# Tuning a minibinder against a ChrR-like cupin protein

The target is a ChrR-like cupin domain-containing protein from Alphaproteobacteria: MSDRDLEAQAAEYVLGTLDGDDRTAFEARLAVDPVVRARVDAWEQRLAPGVTVATVDQAPEPGAWQRLDAALSAHRAGDLGGITVRGDAGTWQPLAEGADIKLLWVDAAARTRSFLLRLAPGARVPAHPHPTTEECLVLSGDMVIGDTVFHAGDYHVAPAGLDHPELTSRGGGVVFIRGPLYA

The starting design is a 70-residue minibinder: GRPLTPAQAEALGILLEEFIPDDPDFRERFLRGAAEGEAAEDLARRLPDSLSPAVRRVLTKAIELFQSSR

A model of the two together, with the target as the first chain:
């Protein structure tokens, strides 16, 4: 599902027009994915005047649902506002051979996303062209691009537009990446 | 359907800017039609063919919701 389709479903959820199996599936994602929560919160802020006037909600108990959402958002955002993803939260999903991804944040306005890659030894993440720069910070272990080895604390900026050598790891590692949101 | 309130028109405008960012003239005409109560089914036929089913659905259902509210 594209990121644009995620935005559409989040808006439908806030409007109360997401029904049936689609609503059930979205609620399951919302319960465990702080990025989905952030998109819902943003849409609530943007649409509040119109949604308040045209309230049509099939939820079991509208007031209870709103109170639960507020509590979860405040807990995940913390006292500082914004979005907080705890280190032991979120779901790892397969990305490539030996590599899992955990999405942290989608910045729709900047058209970027931030995520973690978890690399097994010998992982093989194919390079793809990207329209803007991509930032990488090794959090633990190692990351290998071509003949260059990066260790925990090393930071690398991949330039826009060019294919890069396949990304791998010798001993395994975790890498933070921020880069473009591919359309 | 019934005409949109100013708040509903603003909300629909926000949706249109998000999902159809590159055609302000279309957005203005589409929003005006919806705000004046034109049927959501007729408006949906004018949506660009490039829009995904999910995007088409959120726009159509927003219009239906807003035009039916009291």
């Amino acid at each position: 599902m594209s990121d644009r389709d995620l935005e559409a479903q989040a808006a439908e959820y806030v409007l109360g027009t997401l029904d049936g199996d689609d609503r059930t599936a979205f609620e399951a994602r919302l319960a465990v994915d702080p990025v989905v929560r952030a998109r819902v919160d943003a849409w609530e802020q943007r649409l509040a005047p119109g949604v308040t006037v045209a309230t049509v909600d099939q939820a079991p108990e509208p007031g209870a649902w709103q109170r639960l959402d507020a509590a979860l958002s405040a807990h995940r955002a913390g006292d500082l506002g914004g979005i907080t993803v705890r280190g032991d939260a979120g779901t790892w999903q397969p990305l490539a051979e030996g590599a899992d991804i955990k999405l942290l944040w989608v910045d729709a306005a900047a058209r970027t996303r931030s995520f973690l890659l978890r690399l097994a030894p010998g992982a093989r993440v194919p390079a793809h062209p990207h329209p803007t720069t991509e930032e990488c910070l090794v959090l633990s272990g190692d990351m290998v691009i071509g003949d260059t080895v990066f260790h925990a604390g090393d930071y690398h900026v991949a330039p826009a537009g060019l294919d890069h050598p396949e990304l791998t790891s010798r001993g395994g590692g975790v890498v933070f990446i921020r880069g473009p949101l591919y359309a | 359907g019934r005409p949109l309130t100013p708040a509903q028109a603003e909300a629909l405008g926000i949706l249109l800017e998000e999902f159809i960012p590159d055609d302000p003239d279309f957005r203005e005409r589409f929003l005006r039609g919806a705000a004046e109560g034109e049927a959501a089914e007729d408006l949906a036929r004018r949506l660009p063919d490039s829009l995904s089913p999910a995007v088409r659905r959120v726009l159509t259902k927003a219009i239906e919701l807003f035009q039916s509210s009291r």

The site is mostly helical. Target A8, A11, L15, W43 and L47 offer a nonpolar surface, bordered by acidic E7, E12, D19 and D22 and basic R4 and R46. The binder lays helix 1 against target W43 and L47, and helix 4 along target A8, E12 and T17.

Every structure and change in binding described here is computed, not measured. Each trial mutates the working design, meaning the best binder so far.

## 1. R57I/L65Y

Problem: Is R57I/L65Y an improvement or a regression from the starting design?

Solution: A large predicted regression. Binder R57, on helix 4, forms salt bridges with target E12 and D22, while binder L65 rests on target L15, T17 and A54. The variant has no reliable placement on the target. Isoleucine cannot pair with acids, and tyrosine may be too bulky, so either could be responsible.

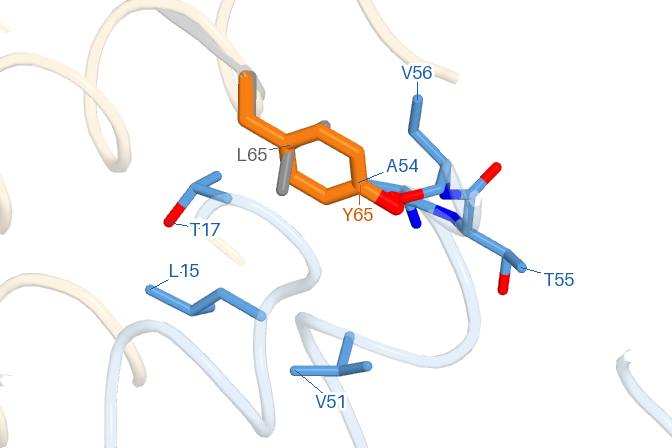
L65Y overlaid on the earlier pose near target L15, T17 and A54, with the old side chain gray, the new one orange and target residues blue. Each close-up shows one of several predicted models, with close polar atoms joined by dashes; the discussion ignores those that don't recur across predictions.

## 2. R57Q/S69G

Problem: Could R57Q/S69G give the binder a tighter hold?

Solution: No, the predicted hold stays similar, and the working design is unchanged. Binder Q57 gives up the salt bridges but still touches target E12 and hydrogen-bonds to it. Binder loop position 69 loses a glancing contact with target A54, the pose shifts, and binder L65 leaves target L15. A neutral polar group may partly stand in for the charge at 57.

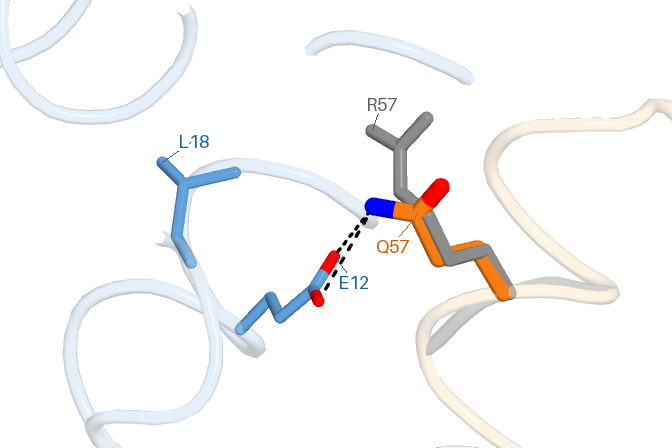
R57Q near target E12 and L18, with the old binder overlaid on the new pose.

## 3. E18K/F19L

Problem: Is E18K/F19L a stronger binder than the working design?

Solution: No, it is predicted to be far weaker, with no dependable pose. On helix 1, binder E18 pairs with target R46, and binder F19 sits among target R4, E7, A8 and W43. Lysine would bring a positive charge toward that arginine partner, while leucine probably fills the ring's space incompletely.

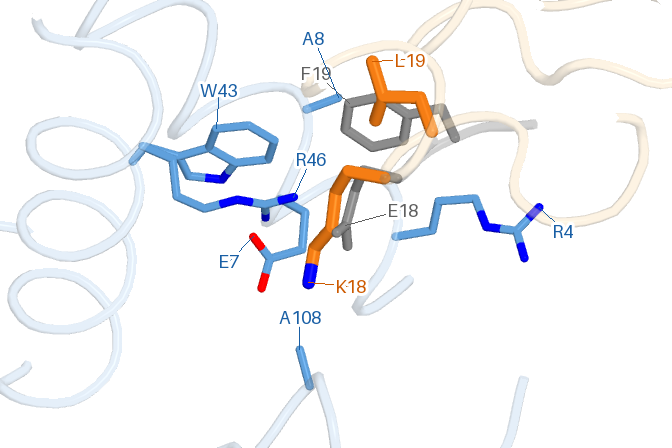
E18K/F19L overlaid on the earlier pose among target R4, E7, W43 and R46.

## 4. E18A/V58S

Problem: Does E18A/V58S affect how the binder binds?

Solution: It seems to: predicted binding weakens sharply. Binder V58 nestles against target A8, A11 and E12, where a small polar serine is probably a poor match. Alanine at binder 18 also removes the charge that pairs with target R46. The variant's own contacts are uncertain.

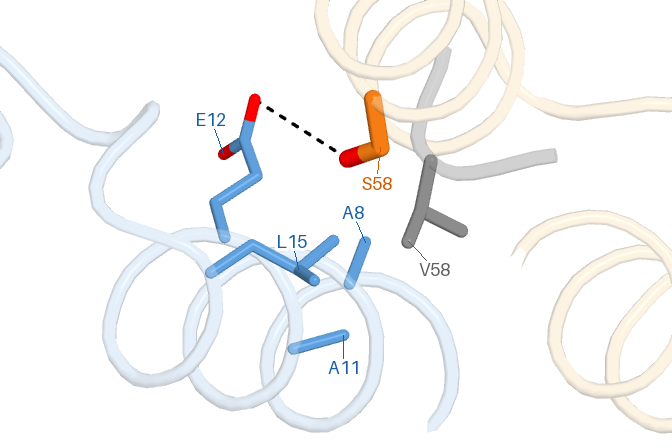
V58S beside target A8, A11, E12 and L15.

## 5. I14T/L15Y/K61R

Problem: After I14T/L15Y/K61R, how well does this binder bind?

Solution: Much less well, by prediction, and its position is unresolved. Binder I14 lies against target R46 and L47, and binder L15 against target W43 and L47. Threonine adds polarity there and tyrosine adds bulk, either of which could spoil the packing. Binder K61 touches target T17 and pairs with target D19, and arginine preserves that charge, but its separate effect is unknown.

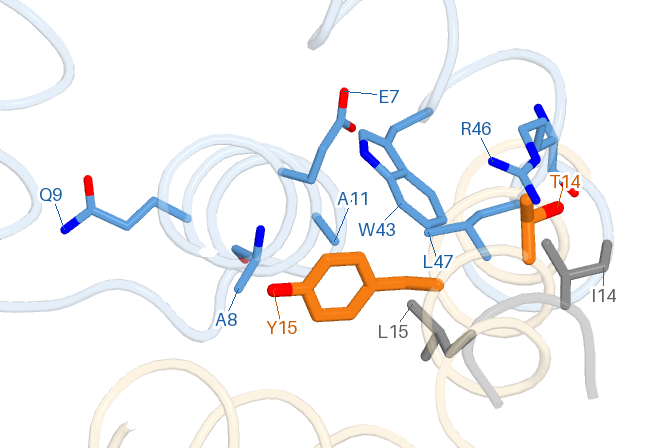
I14T/L15Y overlaid on the earlier pose near target W43, R46 and L47.

## 6. F19Y/V58H

Problem: Which binds more tightly, F19Y/V58H or the working design?

Solution: The working design, by a wide predicted margin. Binder F19 and V58 both touch target A8, from different helices. A hydroxyl on the first and a polar ring at the second may crowd this spot or bury polar atoms without partners. No convincing pose emerges to tell which.

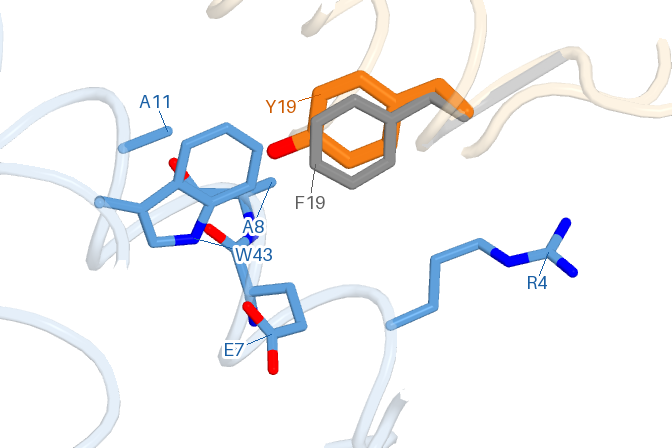
F19Y overlaid on the earlier pose among target R4, E7, A8 and W43.

## 7. V58L/L65K

Problem: In terms of binding, is V58L/L65K an improvement or a regression?

Solution: A predicted improvement, and it becomes the working design. Binder L58 meets target A8, A11 and E12 just as valine does, and its longer nonpolar side chain may fill the space over the alanines better. Binder K65 keeps the contact with target T17 but loses target L15 and A54, while binder V55 slips off target R4. The contacts alone do not explain the gain, and neither mutation is tested separately.

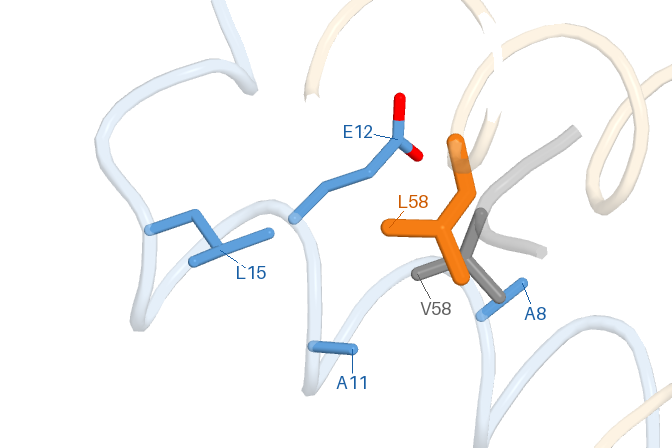
V58L against target A8, A11, E12 and L15.

## 8. E18D/F19Y/V55I

Problem: Could E18D/F19Y/V55I tighten the binder's hold?

Solution: No, the modelled hold is far looser, with no trustworthy pose. In the working design, binder E18 now forms salt bridges with both target R4 and R46, plus a backbone hydrogen bond with the former. Aspartate may be too short to span them. Tyrosine again adds a hydroxyl at tightly packed binder 19, and isoleucine enlarges binder V55, which only grazes target A8.

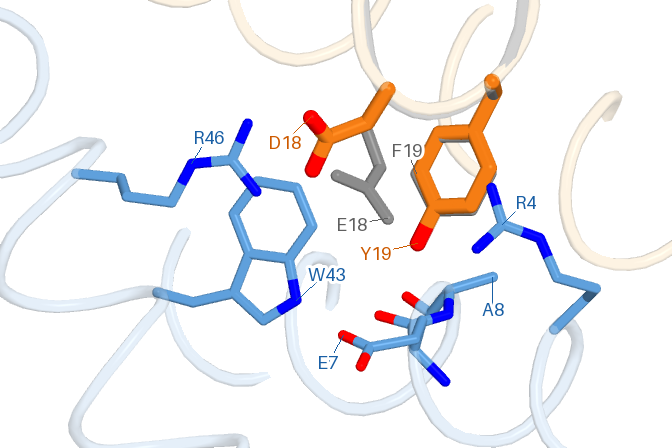
E18D/F19Y overlaid on the earlier pose near target R4, W43 and R46.

## 9. I14T/L15V/F19V

Problem: Does I14T/L15V/F19V make a stronger binder than the working design?

Solution: No, it is computed to be much weaker. These helix 1 residues together cover target W43, L47 and their neighbours, and each replacement is smaller. The variant cannot be placed reliably, plausibly because too little nonpolar surface remains to seat the helix.

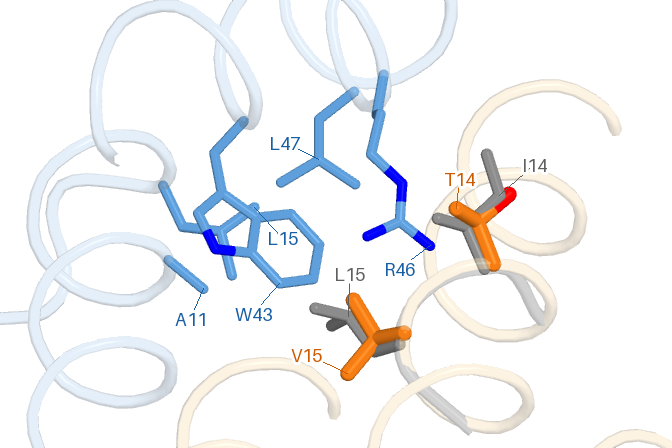
I14T/L15V overlaid on the earlier pose beside target W43, R46 and L47.

## 10. K61R/I63V

Problem: Does K61R/I63V make a difference to binding?

Solution: It appears to: predicted binding improves, and both mutations join the working design. Binder R61 retains lysine's contact with target T17 and salt bridge to target D19, and adds a hydrogen bond to the target T17 backbone. Arginine's broad, donor-rich tip suits serving both partners. That is a plausible source of the gain, although binder V63, which like the isoleucine makes no lasting target contact, could act through the fold.

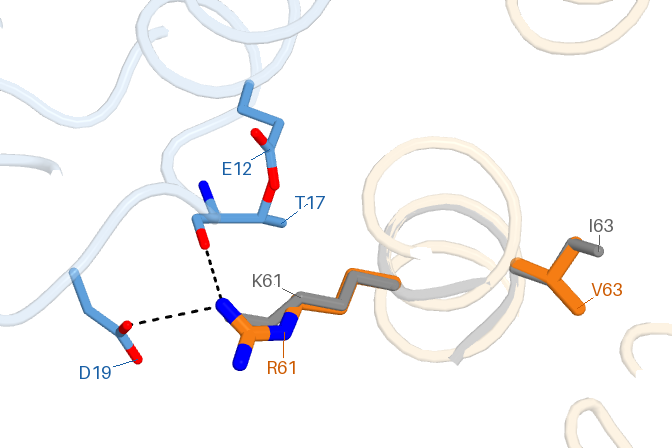
K61R/I63V shown with target E12, T17 and D19.

## 11. R29F/G37A/R61K

Problem: How well does the binder bind after R29F/G37A/R61K?

Solution: Probably less well, the prediction says. The pose shifts, and binder K61 touches target T17 with neither the backbone hydrogen bond nor the salt bridge to target D19. This fits a preference for arginine. Binder positions 29, in helix 2, and 37, in a loop, have no stable target contact before or after, but may contribute indirectly.

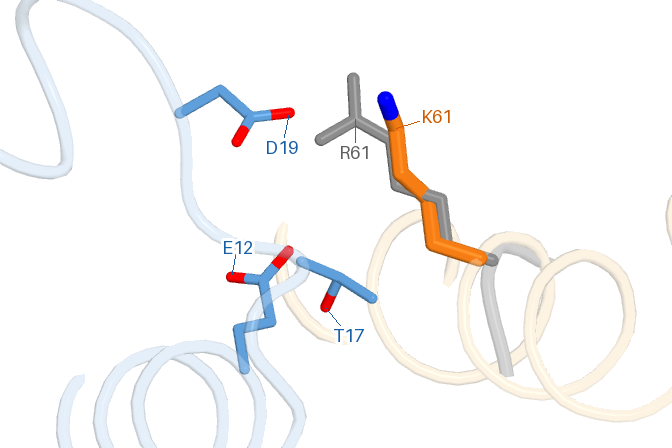
R61K near target E12, T17 and D19.

## 12. F19Y/F66V

Problem: Between F19Y/F66V and the working design, which binds more tightly?

Solution: The working design is predicted to bind far more tightly. Binder F66 leans on target L15, which valine may not reach, and binder F19 fits against target E7, A8 and W43. Like the earlier F19Y variants, this one has no clear pose. That casts suspicion on the hydroxyl, though it always comes with other mutations.

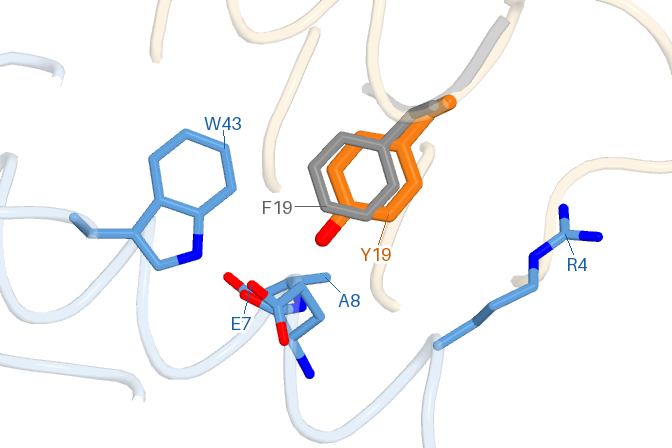
F19Y overlaid on the earlier pose beside target R4, E7, A8 and W43.

## 13. A11V/I14V/A62L

Problem: Is A11V/I14V/A62L a step forward or back for binding?

Solution: A large predicted step back, leaving the pose uncertain. Binder A11 just brushes target L47 and V51, as binder A62 does target L15. Larger side chains here may wedge the proteins apart or disturb the binder's fold. Meanwhile, valine at binder 14 offers less surface to target R46 and L47.

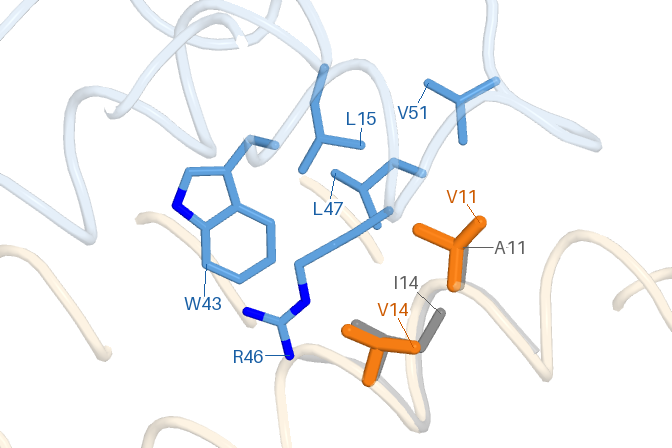
A11V/I14V overlaid on the earlier pose near target R46, L47 and V51.

## 14. R61Y/K65V

Problem: Could R61Y/K65V give a firmer grip on the target?

Solution: No, a much looser grip is predicted. Binder R61 engages target T17 and D19, and in the current working design binder K65 touches target L15 and T17 and hydrogen-bonds to the target L15 backbone. Tyrosine cannot form the salt bridge, and valine's side chain cannot donate a hydrogen bond, which may be why the variant finds no settled position.

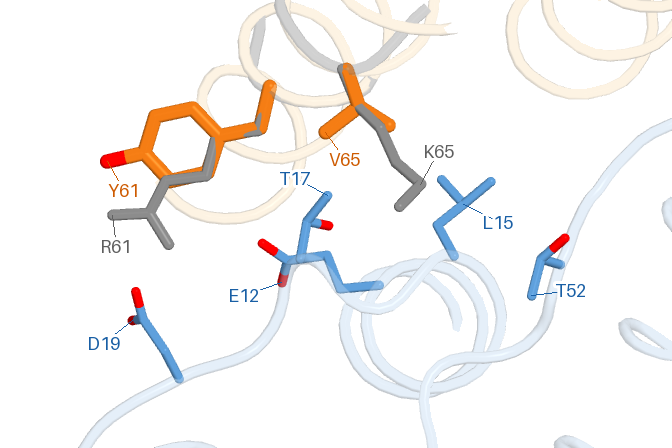
R61Y/K65V overlaid on the earlier pose near target L15, T17 and D19.

## 15. E10R/L15I/E36A

Problem: Is E10R/L15I/E36A a stronger binder than the working design?

Solution: Yes, it is predicted to be stronger, and it is carried forward. Binder I15 stays on target W43 but loses target L47, and binder K65 loses its hydrogen bond to the target L15 backbone. Binder positions 10 and 36, in helices 1 and 2, make no persistent target contact in either version, so the contacts leave the gain unexplained. A more positive binder might suit the site's acidic residues at a distance.

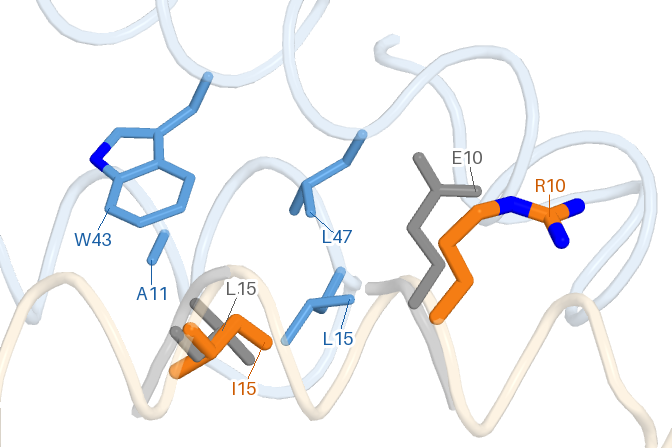
E10R/L15I shown with target A11, L15, W43 and L47.

## What this target wants

The best design carries E10R/L15I/E36A/V58L/K61R/I63V/L65K. It has a confidently modelled interface and is predicted to bind far better than the start.

Its sequence is: GRPLTPAQARALGIILEEFIPDDPDFRERFLRGAAAGEAAEDLARRLPDSLSPAVRRLLTRAVEKFQSSR

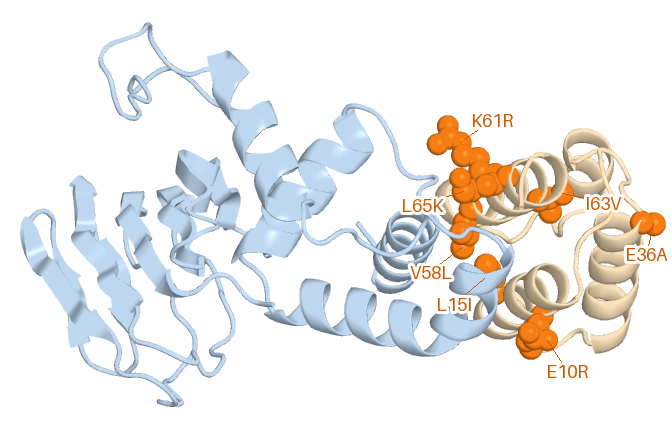
The final complex, with the target pale blue, the binder pale orange and side chains that differ from the start as orange spheres.

On binder helix 1, the predictions favor substantial nonpolar side chains: I14 against target R46 and L47, I15 on target W43, and F19 by target A8 and W43. Beside them, binder E18 has the charge and reach to pair with target R4 and R46.

On binder helix 4, they favor leucine at 58 over target A8 and A11, with binder F66 on target L15. Long basic side chains suit the polar border: binder R57 for target E12 and D22, binder R61 for target D19 and the T17 backbone, and binder K65 beside target T17. Glutamine appears tolerable at binder 57.

Because the mutations come in groups, the cautions are inferences. The predictions disfavor variants that shrink helix 1's nonpolar residues, shorten or remove the acid at binder 18, put tyrosine at 19 or a polar residue at 58, enlarge the binder's alanines at 11 and 62, or give up the positive charge at 61.